The target is the 9.5 kDa culture filtrate antigen cfp10A from Micrococcaceae.

Target sequence: MDMITVEVPSVLSSALEGQRSLQVPLPAEGTVRALLEVLGAQYPVFARRVRDERGEIRRYVNIFVGPENIRDLSGLDSQLYPGRTVLIMQSVAGG

Starting nanobody, numbered sequentially along the chain: QVQLVESGGGVVQPGRSLRLSCAASGFTYGIIYMGWYRQAPGKQRELVARISLFSDTINYADSVKGRFTISRDNSKNTMYLQMNSLKPEDTAVYYCAALVMITSSSLYEYWGQGTQVTVSS

In silico complex, binder last:
């Protein structure tokens, strides 16, 4: 079974039972949307932090498949590849 | 410009150790993760070890777990791979790689030129 590694910053890990790195089975559809639906079924607070009520990615949230921001790909329809890490992060004021 | 410079490769006998270093420079933002990959002749490049500064986790390939240790020295922006109990199957070109935040919304993957590690009698 192919797995996708999902990594989040500490601010989001509270919605994932404190996990900063998770292994998620590759969804049959193979899209970021499907991945987020799997996570949201287990972690509904996390889902609300990532997507708004319309199902769109919140403007301050960035999702990367490897080095690629999905906003530069197909958004939630972007394909997932085994061996790549999905990073979900919030834009923060730089330190 | 981000630059990664590997060192420490060489030819060693089975059972011996080597320590690889990867010095990183030129960052505008911070490193998301750094890691070592290797490629043997005729094989696909594979992850050996990775430190994620983003999630504070370390990952190893199963084939090296218990023998190799990845570490970093933030004061020198240098990552190390301690390779103990080397076997002929560890023979490969070892590449340092880094995923770096370029802006608050963009990342870029950088690679070093590679260093040869040869384990033979």
């Amino acid at each position: 079974m192919d797995m996708i590694t999902v990594e989040v910053p500490s601010v989001l890990s509270s919605a994932l039972e404190g996990q900063r790195s998770l292994q998620v089975p590759l969804p049959a559809e193979g899209t970021v949307r499907a991945l987020l639906e799997v996570l949201g079924a287990q972690y509904p607070v996390f889902a609300r932090r990532v997507r708004d009520e319309r199902g769109e990615i919140r403007r301050y949230v960035n999702i990367f498949v490897g080095p690629e921001n999905i906003r530069d790909l197909s958004g939630l329809d972007s394909q997932l590849y085994p061996g790549r890490t999905v990073l979900i992060m919030q834009s923060v004021a730089g330190g | 410009q981000v630059q990664l410079v590997e060192s420490g490769g060489g030819v060693v006998q089975p059972g011996r150790s080597l320590r690889l270093s990867c010095a990183a420079s030129g960052f505008t933002y911070g490193i998301i993760y750094m890691g070592w990959y290797r490629q043997a002749p005729g094989k696909q490049r594979e992850l050996v070890a990775r430190i994620s500064l983003f999630s504070d986790t370390i990952n190893y390939a199963d084939s090296v777990k218990g023998r190799f240790t990845i570490s970093r020295d933030n004061s020198k922006n240098t990552m190390y791979l301690q390779m103990n109990s080397l076997k002929p199957e560890d023979t490969a070109v070892y590449y340092c790689a880094a995923l770096v935040m370029i802006t608050s919304s963009s990342l870029y993957e950088y690679w070093g030129q590679g260093t040869q590690v040869t384990v033979s009698s």

All structures and binding outcomes here were computed, not measured.

The first design, Met101→Arg in the nanobody's CDR3, had higher predicted affinity than the start and became the current lead. Both side chains rested against the target's Met89, and the binder's Asp56 lost its salt bridge to target Arg20. Arginine keeps a long carbon stem while adding charge, but the contacts alone did not explain the gain.

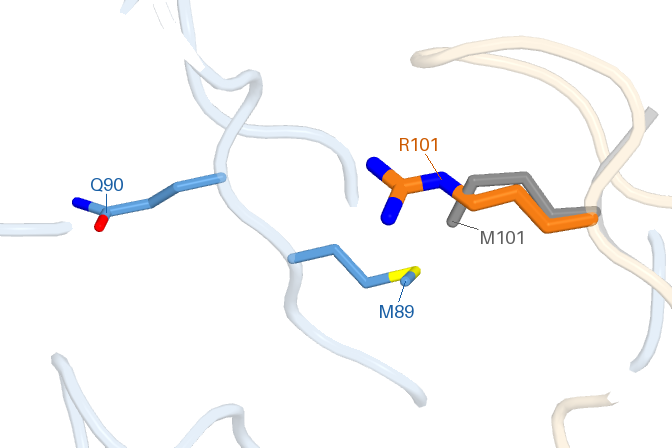
Met101→Arg beside target Met89 and Gln90, with the old side chain gray, the new one orange and target residues blue. Dashes in these pictures mark polar contacts in a single prediction; the text goes by what most predictions agree on, which may be fewer bonds.

For Tyr33→His in CDR1 with Leu107→Tyr in CDR3, the predicted effect on binding was strongly unfavorable. Tyr33 had only grazed the target, while Leu107 had nestled against its Phe64 and Pro67. No reliable pose emerged. A bulky tyrosine may have crowded that nonpolar patch, though this design could not separate the substitutions.

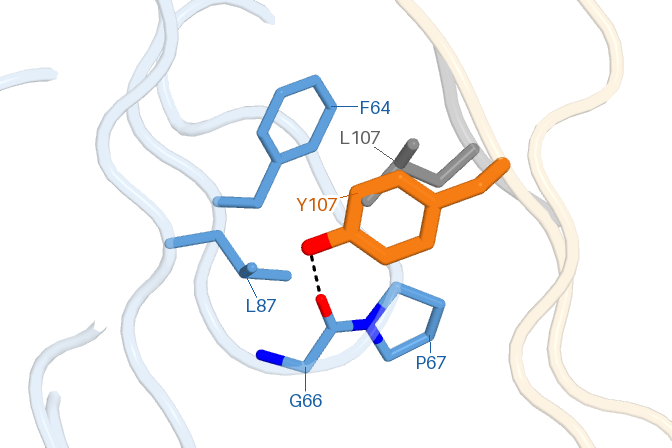
Leu107→Tyr with target Phe64, Gly66, Pro67 and Leu87.

With Ser52→Ile in CDR2, the computed verdict for binding was severe impairment. Serine had hydrogen-bonded to the target's Glu7, and the variant could not be placed with confidence. Isoleucine has no hydroxyl to offer and probably put greasy bulk beside the carboxylate.

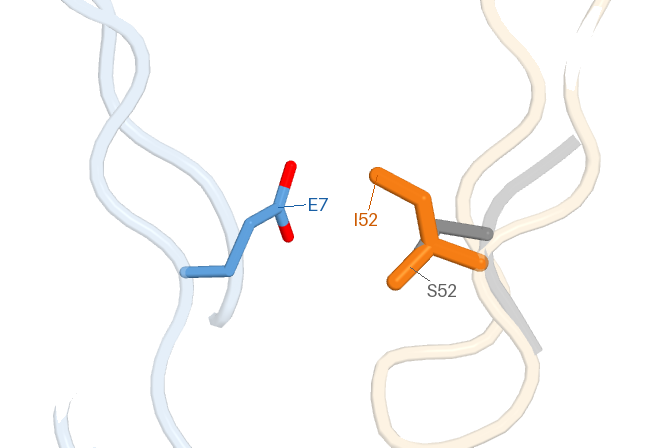
Ser52→Ile next to target Glu7.

The CDR1 variant Ile32→Trp had lower predicted affinity than the current lead. Isoleucine had touched the target's Leu87; tryptophan reached Met89 too, and binder Asp56 regained its salt bridge. The extra contacts did not explain the decline, although the large ring may have fitted awkwardly.

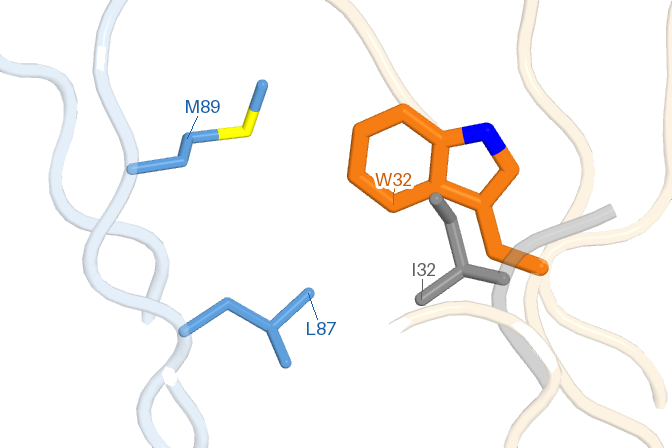
Ile32→Trp with target Leu87 and Met89.

Pairing Tyr33→His with Ser106→Arg in CDR3 had a favorable predicted effect, and both were carried forward. Where tyrosine had brushed the target's Gly66 and Thr85, histidine hydrogen-bonded to its Glu7 and lay against Thr85 and Leu87. Binder position 106 only skimmed target Phe64, before and after. The contacts pointed to the smaller, polar histidine without isolating it, and made Leu107→Tyr the likelier cause of the earlier setback.

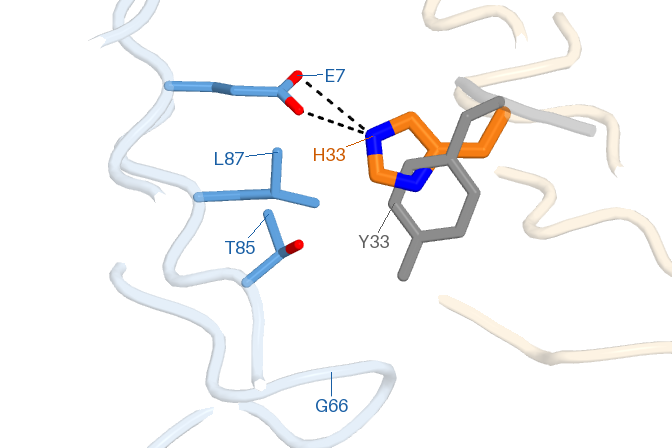
Tyr33→His among target Glu7, Gly66, Thr85 and Leu87.

When Ser55→Asp was introduced in CDR2, modelled binding deteriorated sharply. Serine had sat against the target's Glu7 and Arg20, hydrogen-bonding to the glutamate. The variant had no dependable pose, plausibly because a negative charge replaced a small hydrogen-bond donor next to an acid.

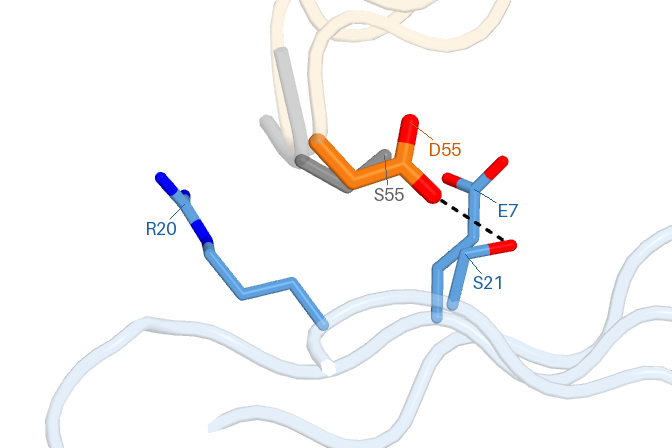
Ser55→Asp near target Glu7, Arg20 and Ser21.

Variant Phe54→Leu, also in CDR2, was similar to the current lead in predicted affinity and was not kept. Like phenylalanine, leucine contacted the target's Glu7, Val8, Pro9, Leu87 and Met89 and made a backbone hydrogen bond to Arg20. This largely nonpolar patch apparently did not require an aromatic ring. Elsewhere, binder Asp56 recovered its salt bridge, while His33 lost its packing against target Thr85 and Leu87.

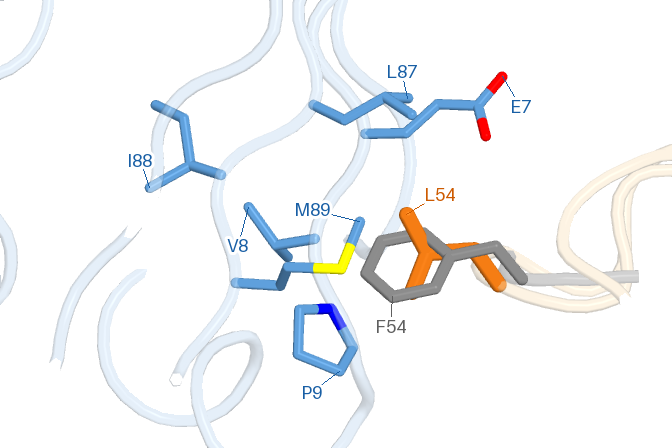
Phe54→Leu with target Glu7, Val8, Pro9, Leu87, Ile88 and Met89.

For Phe54→Leu plus Ser105→Thr in CDR3, the computed effect was roughly neutral, leaving the current lead in place. Leucine again preserved the contacts at position 54. Threonine kept the backbone hydrogen bond to target Asn69 and, being a methyl group larger, also reached Asn62. Meanwhile, binder Ser55 lost its hydrogen bond to target Glu7.

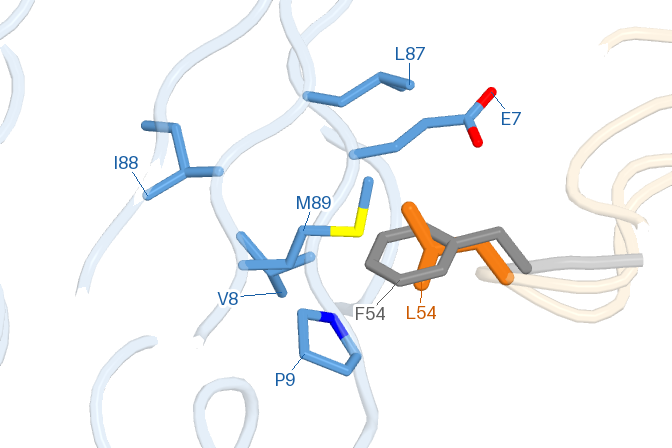
Phe54→Leu facing target Glu7 to Pro9 and Leu87 to Met89.

With Asp56→Gly in CDR2 and Ser105→Thr introduced together, predicted binding improved, and this design became the current lead. Threonine again added contact with target Asn62, while neither aspartate nor glycine held a steady contact. Farther away, binder Glu109 formed a salt bridge with target Arg84.

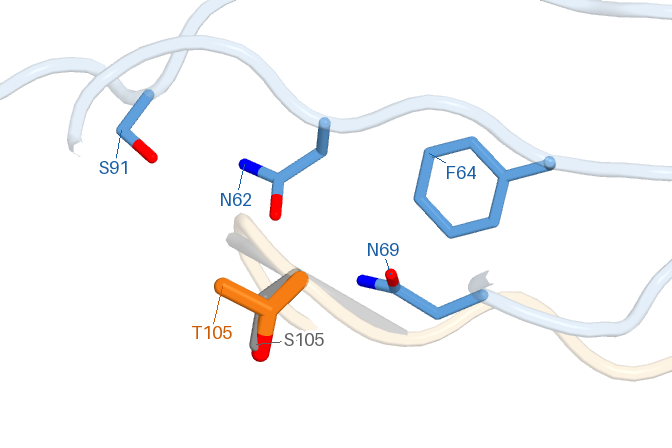
Ser105→Thr with target Asn62, Phe64, Asn69 and Ser91.

The reversal Gly56→Asp had lower predicted affinity, so glycine stayed. Position 56 still made no lasting contact, but the salt bridge from binder Glu109 disappeared. This isolated a benefit from glycine, presumably an indirect one arising from backbone freedom or the removal of a negative charge.

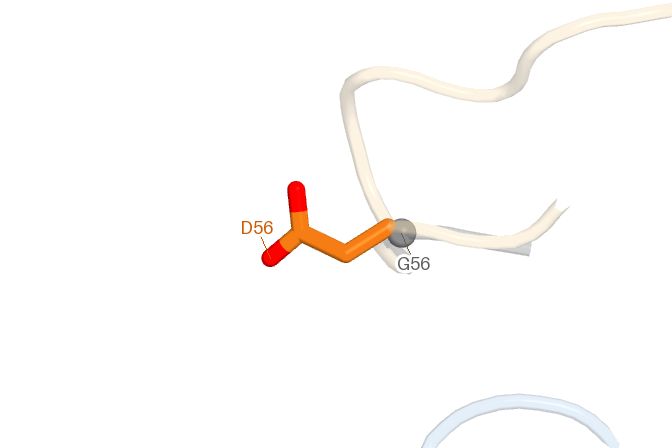
Gly56→Asp, with no target residue close enough to draw.

The predicted effect of Phe54→Met with Thr105→Ala was unfavorable. Methionine kept most of phenylalanine's contacts but missed target Leu87, and alanine kept the backbone bond to target Asn69 but no longer reached Asn62. Binder Ser104 gained a backbone hydrogen bond to that Asn62, while the binder's His33, Ser55 and Glu109 all shed interactions. Looser packing may have been the cost, from either substitution or both.

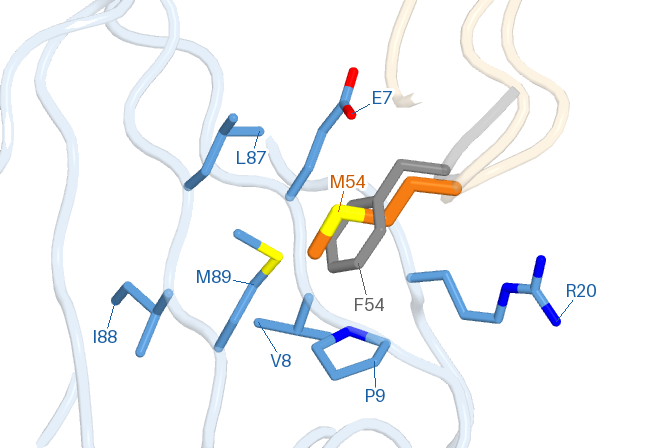
Phe54→Met with target residues including Glu7, Pro9, Arg20, Leu87 and Met89.

With Arg50→Lys in CDR2 and Arg101→Lys, the computed verdict was little change, and both arginines stayed. Lys50 retained the hydrogen bond to target Thr85 but not the one to the Gly83 backbone. Arg101 had leaned on target Met89 and bonded to the Gln90 backbone, whereas lysine held no steady contact. Those lost interactions seemed dispensable, at least with positive charge preserved.

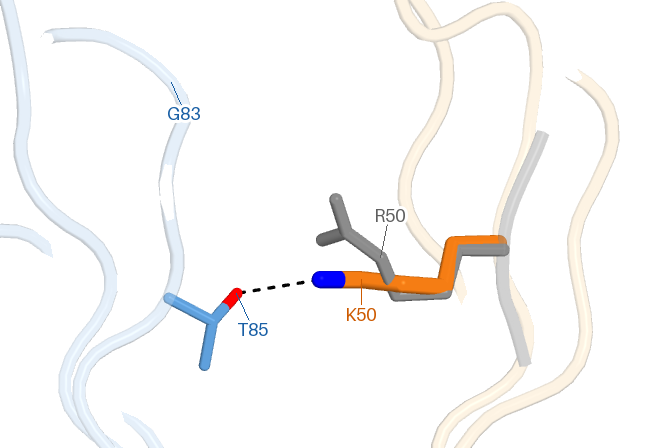
Arg50→Lys beside target Gly83 and Thr85.

The variant combining Tyr29→Phe in CDR1 and Ser104→Pro in CDR3 had about the same predicted affinity as the current lead and was set aside. Position 29 had no steady contact either way, while proline settled against target Ser91, which serine had only brushed. That may have been offset by binder Ile32 losing target Met89, and binder Glu109 losing target Pro67 and Arg84.

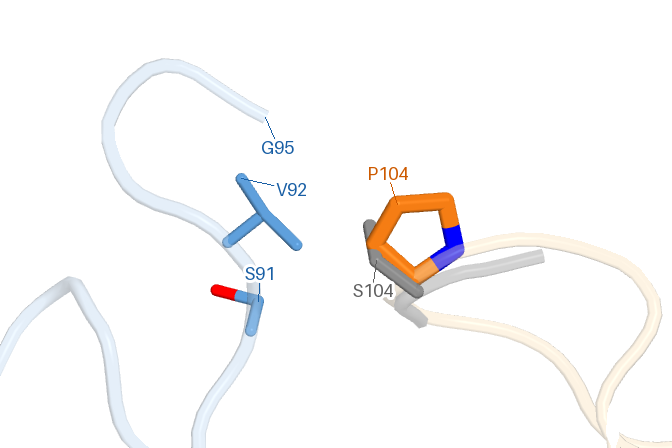
Ser104→Pro near target Ser91, Val92 and Gly95.

For Arg101→His with Leu107→Met, the modelled effect on binding was unfavorable. The shorter, mostly neutral histidine scarcely reached target Met89 and lacked the bond to Gln90. Methionine kept target Phe64 and Pro67 and added Leu87, but binder Ile32 lost both Leu87 and Met89. A new backbone bond from binder Ser104 to target Asn62 evidently did not compensate, and neither substitution could be blamed alone.

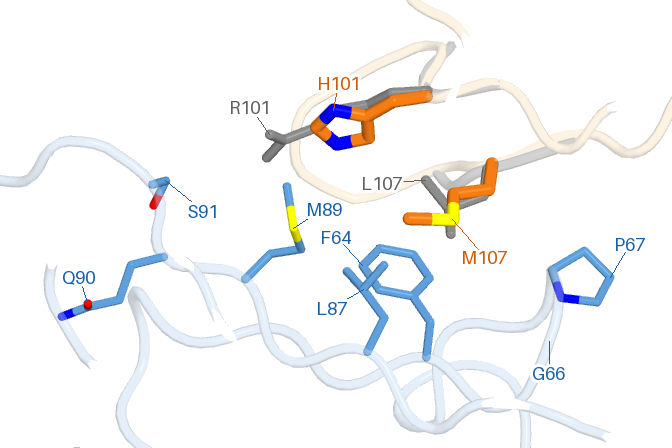
Leu107→Met and Arg101→His with target residues including Phe64, Pro67, Leu87, Met89 and Gln90.

When Phe54→Leu was combined with Leu107→Pro, predicted binding fell steeply, with no trustworthy pose. Leucine at 54 had been tolerated before, so suspicion fell on proline, which could distort CDR3 and give up the packing against target Phe64 and Pro67.

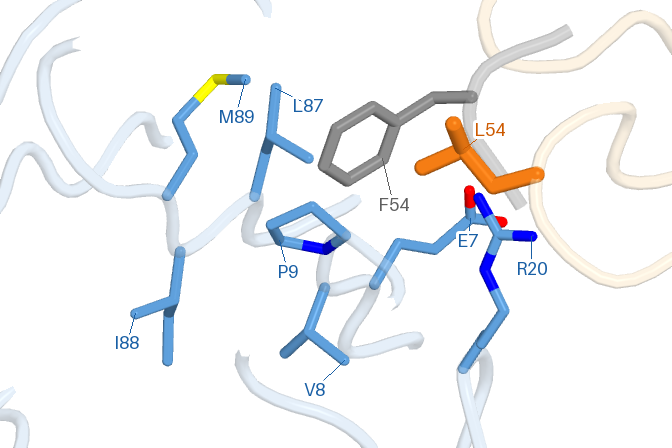
Phe54→Leu with target residues including Glu7, Pro9, Arg20, Leu87 and Met89.

The CDR2 variant Thr57→Ser roughly matched the current lead in predicted affinity and was not adopted. Both residues only skimmed the target's Glu7 and Ser21, suggesting that threonine's methyl group mattered little.

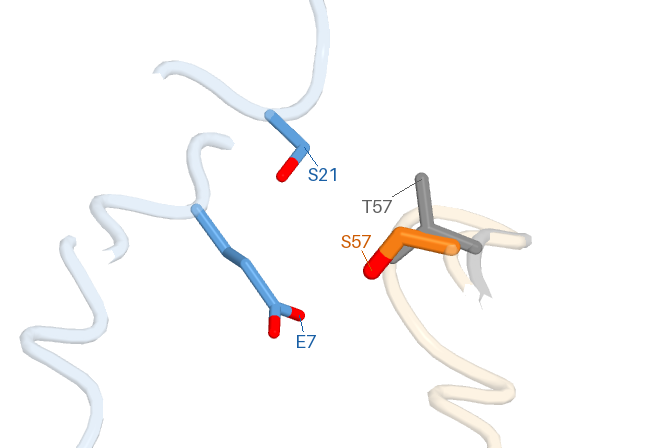
Thr57→Ser beside target Glu7 and Ser21.

The computed effect of Ser55→Arg with Arg101→Val was strongly unfavorable, and the pose was uncertain. Arginine might have complemented target Glu7 in charge but was perhaps too large for serine's spot, with target Arg20 close by. Valine also removed the reach and charge of binder Arg101, so both substitutions may have contributed.

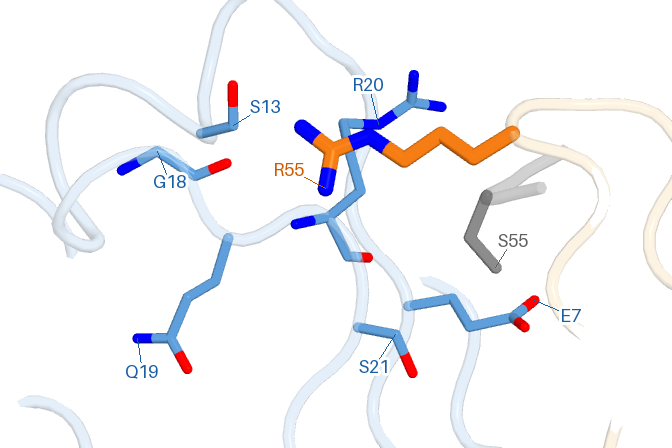
Ser55→Arg laid onto the earlier design's pose, with target residues including Glu7, Arg20 and Ser21.

With Arg101→Pro alone, the predicted verdict was impairment. Proline held neither of arginine's contacts with target Met89 and Gln90, and binder Glu109 lost target Pro67 and Arg84. Since lysine had been tolerated without arginine's contacts, the missing charge or a constrained backbone seemed the likelier cause.

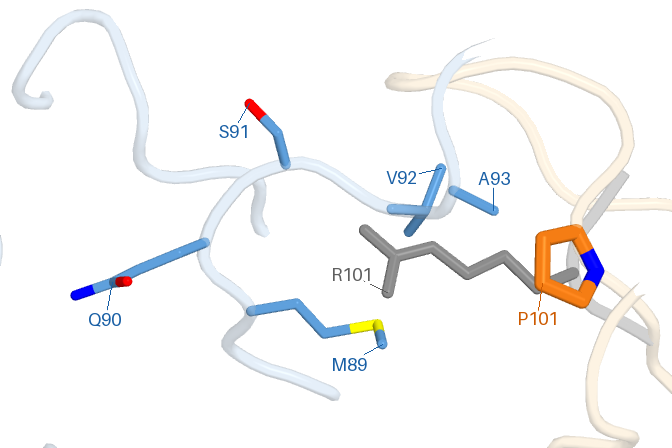
Arg101→Pro alongside target Met89 through Ala93.

Variant Tyr29→Ser had higher predicted affinity than the current lead and replaced it. Neither residue made steady contact with the target, so the interface offered no direct explanation. Phenylalanine had made little difference in a paired design, and a small, polar residue may simply have suited CDR1 better.

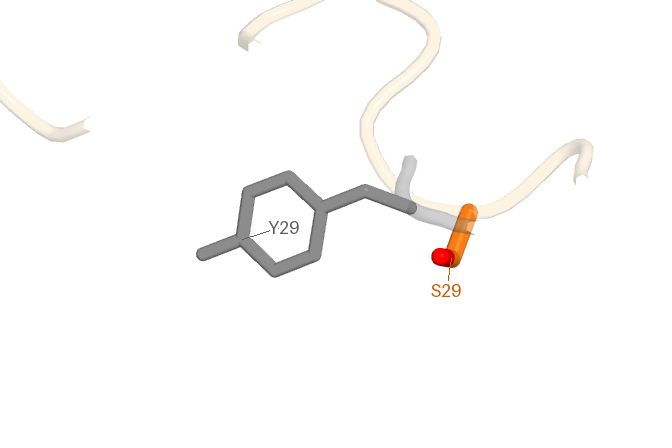
Tyr29→Ser, with the old binder laid onto the new pose and no target residue close enough to draw.

That design was the best overall, carrying Tyr29→Ser, Tyr33→His, Asp56→Gly, Met101→Arg, Ser105→Thr and Ser106→Arg. Its predicted binding was far better than the start's, and its interface was modelled with confidence.

Final sequence: QVQLVESGGGVVQPGRSLRLSCAASGFTSGIIHMGWYRQAPGKQRELVARISLFSGTINYADSVKGRFTISRDNSKNTMYLQMNSLKPEDTAVYYCAALVRITSTRLYEYWGQGTQVTVSS

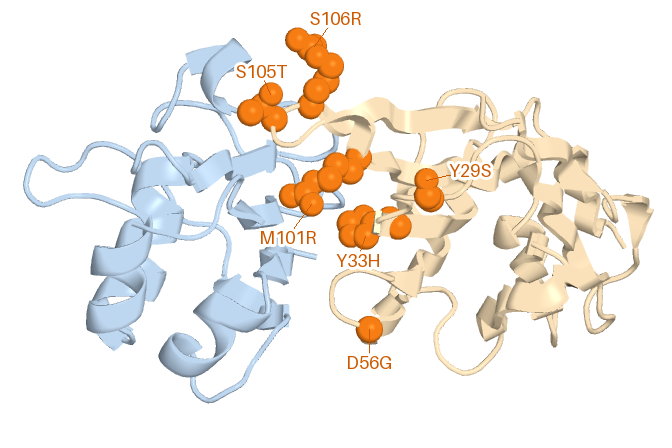
The final complex, with the target pale blue, the binder pale orange and side chains that differ from the start as orange spheres.

Against this target, the predictions favored compact hydrogen-bonding residues around its Glu7, supplied by the binder's Ser52, Ser55 and His33. They also favored well-fitted nonpolar side chains: Ile32 against target Leu87 and Met89, phenylalanine or leucine at 54 between those residues and target Pro9, and Leu107 against target Phe64 and Pro67. Long, positive side chains suited binder positions 50 and 101, and Glu109 complemented target Arg84. Ser29 and Gly56 were preferred despite making no steady contact.

The predictions argued against bulk at binder position 52, tryptophan at 32, aspartate at 55 or 56, and proline at 101. Paired substitutions also cast doubt on arginine at 55 and on tyrosine or proline at 107. The steepest predicted losses all came in designs that altered Ser52, Ser55 or Leu107, making those the first residues to preserve.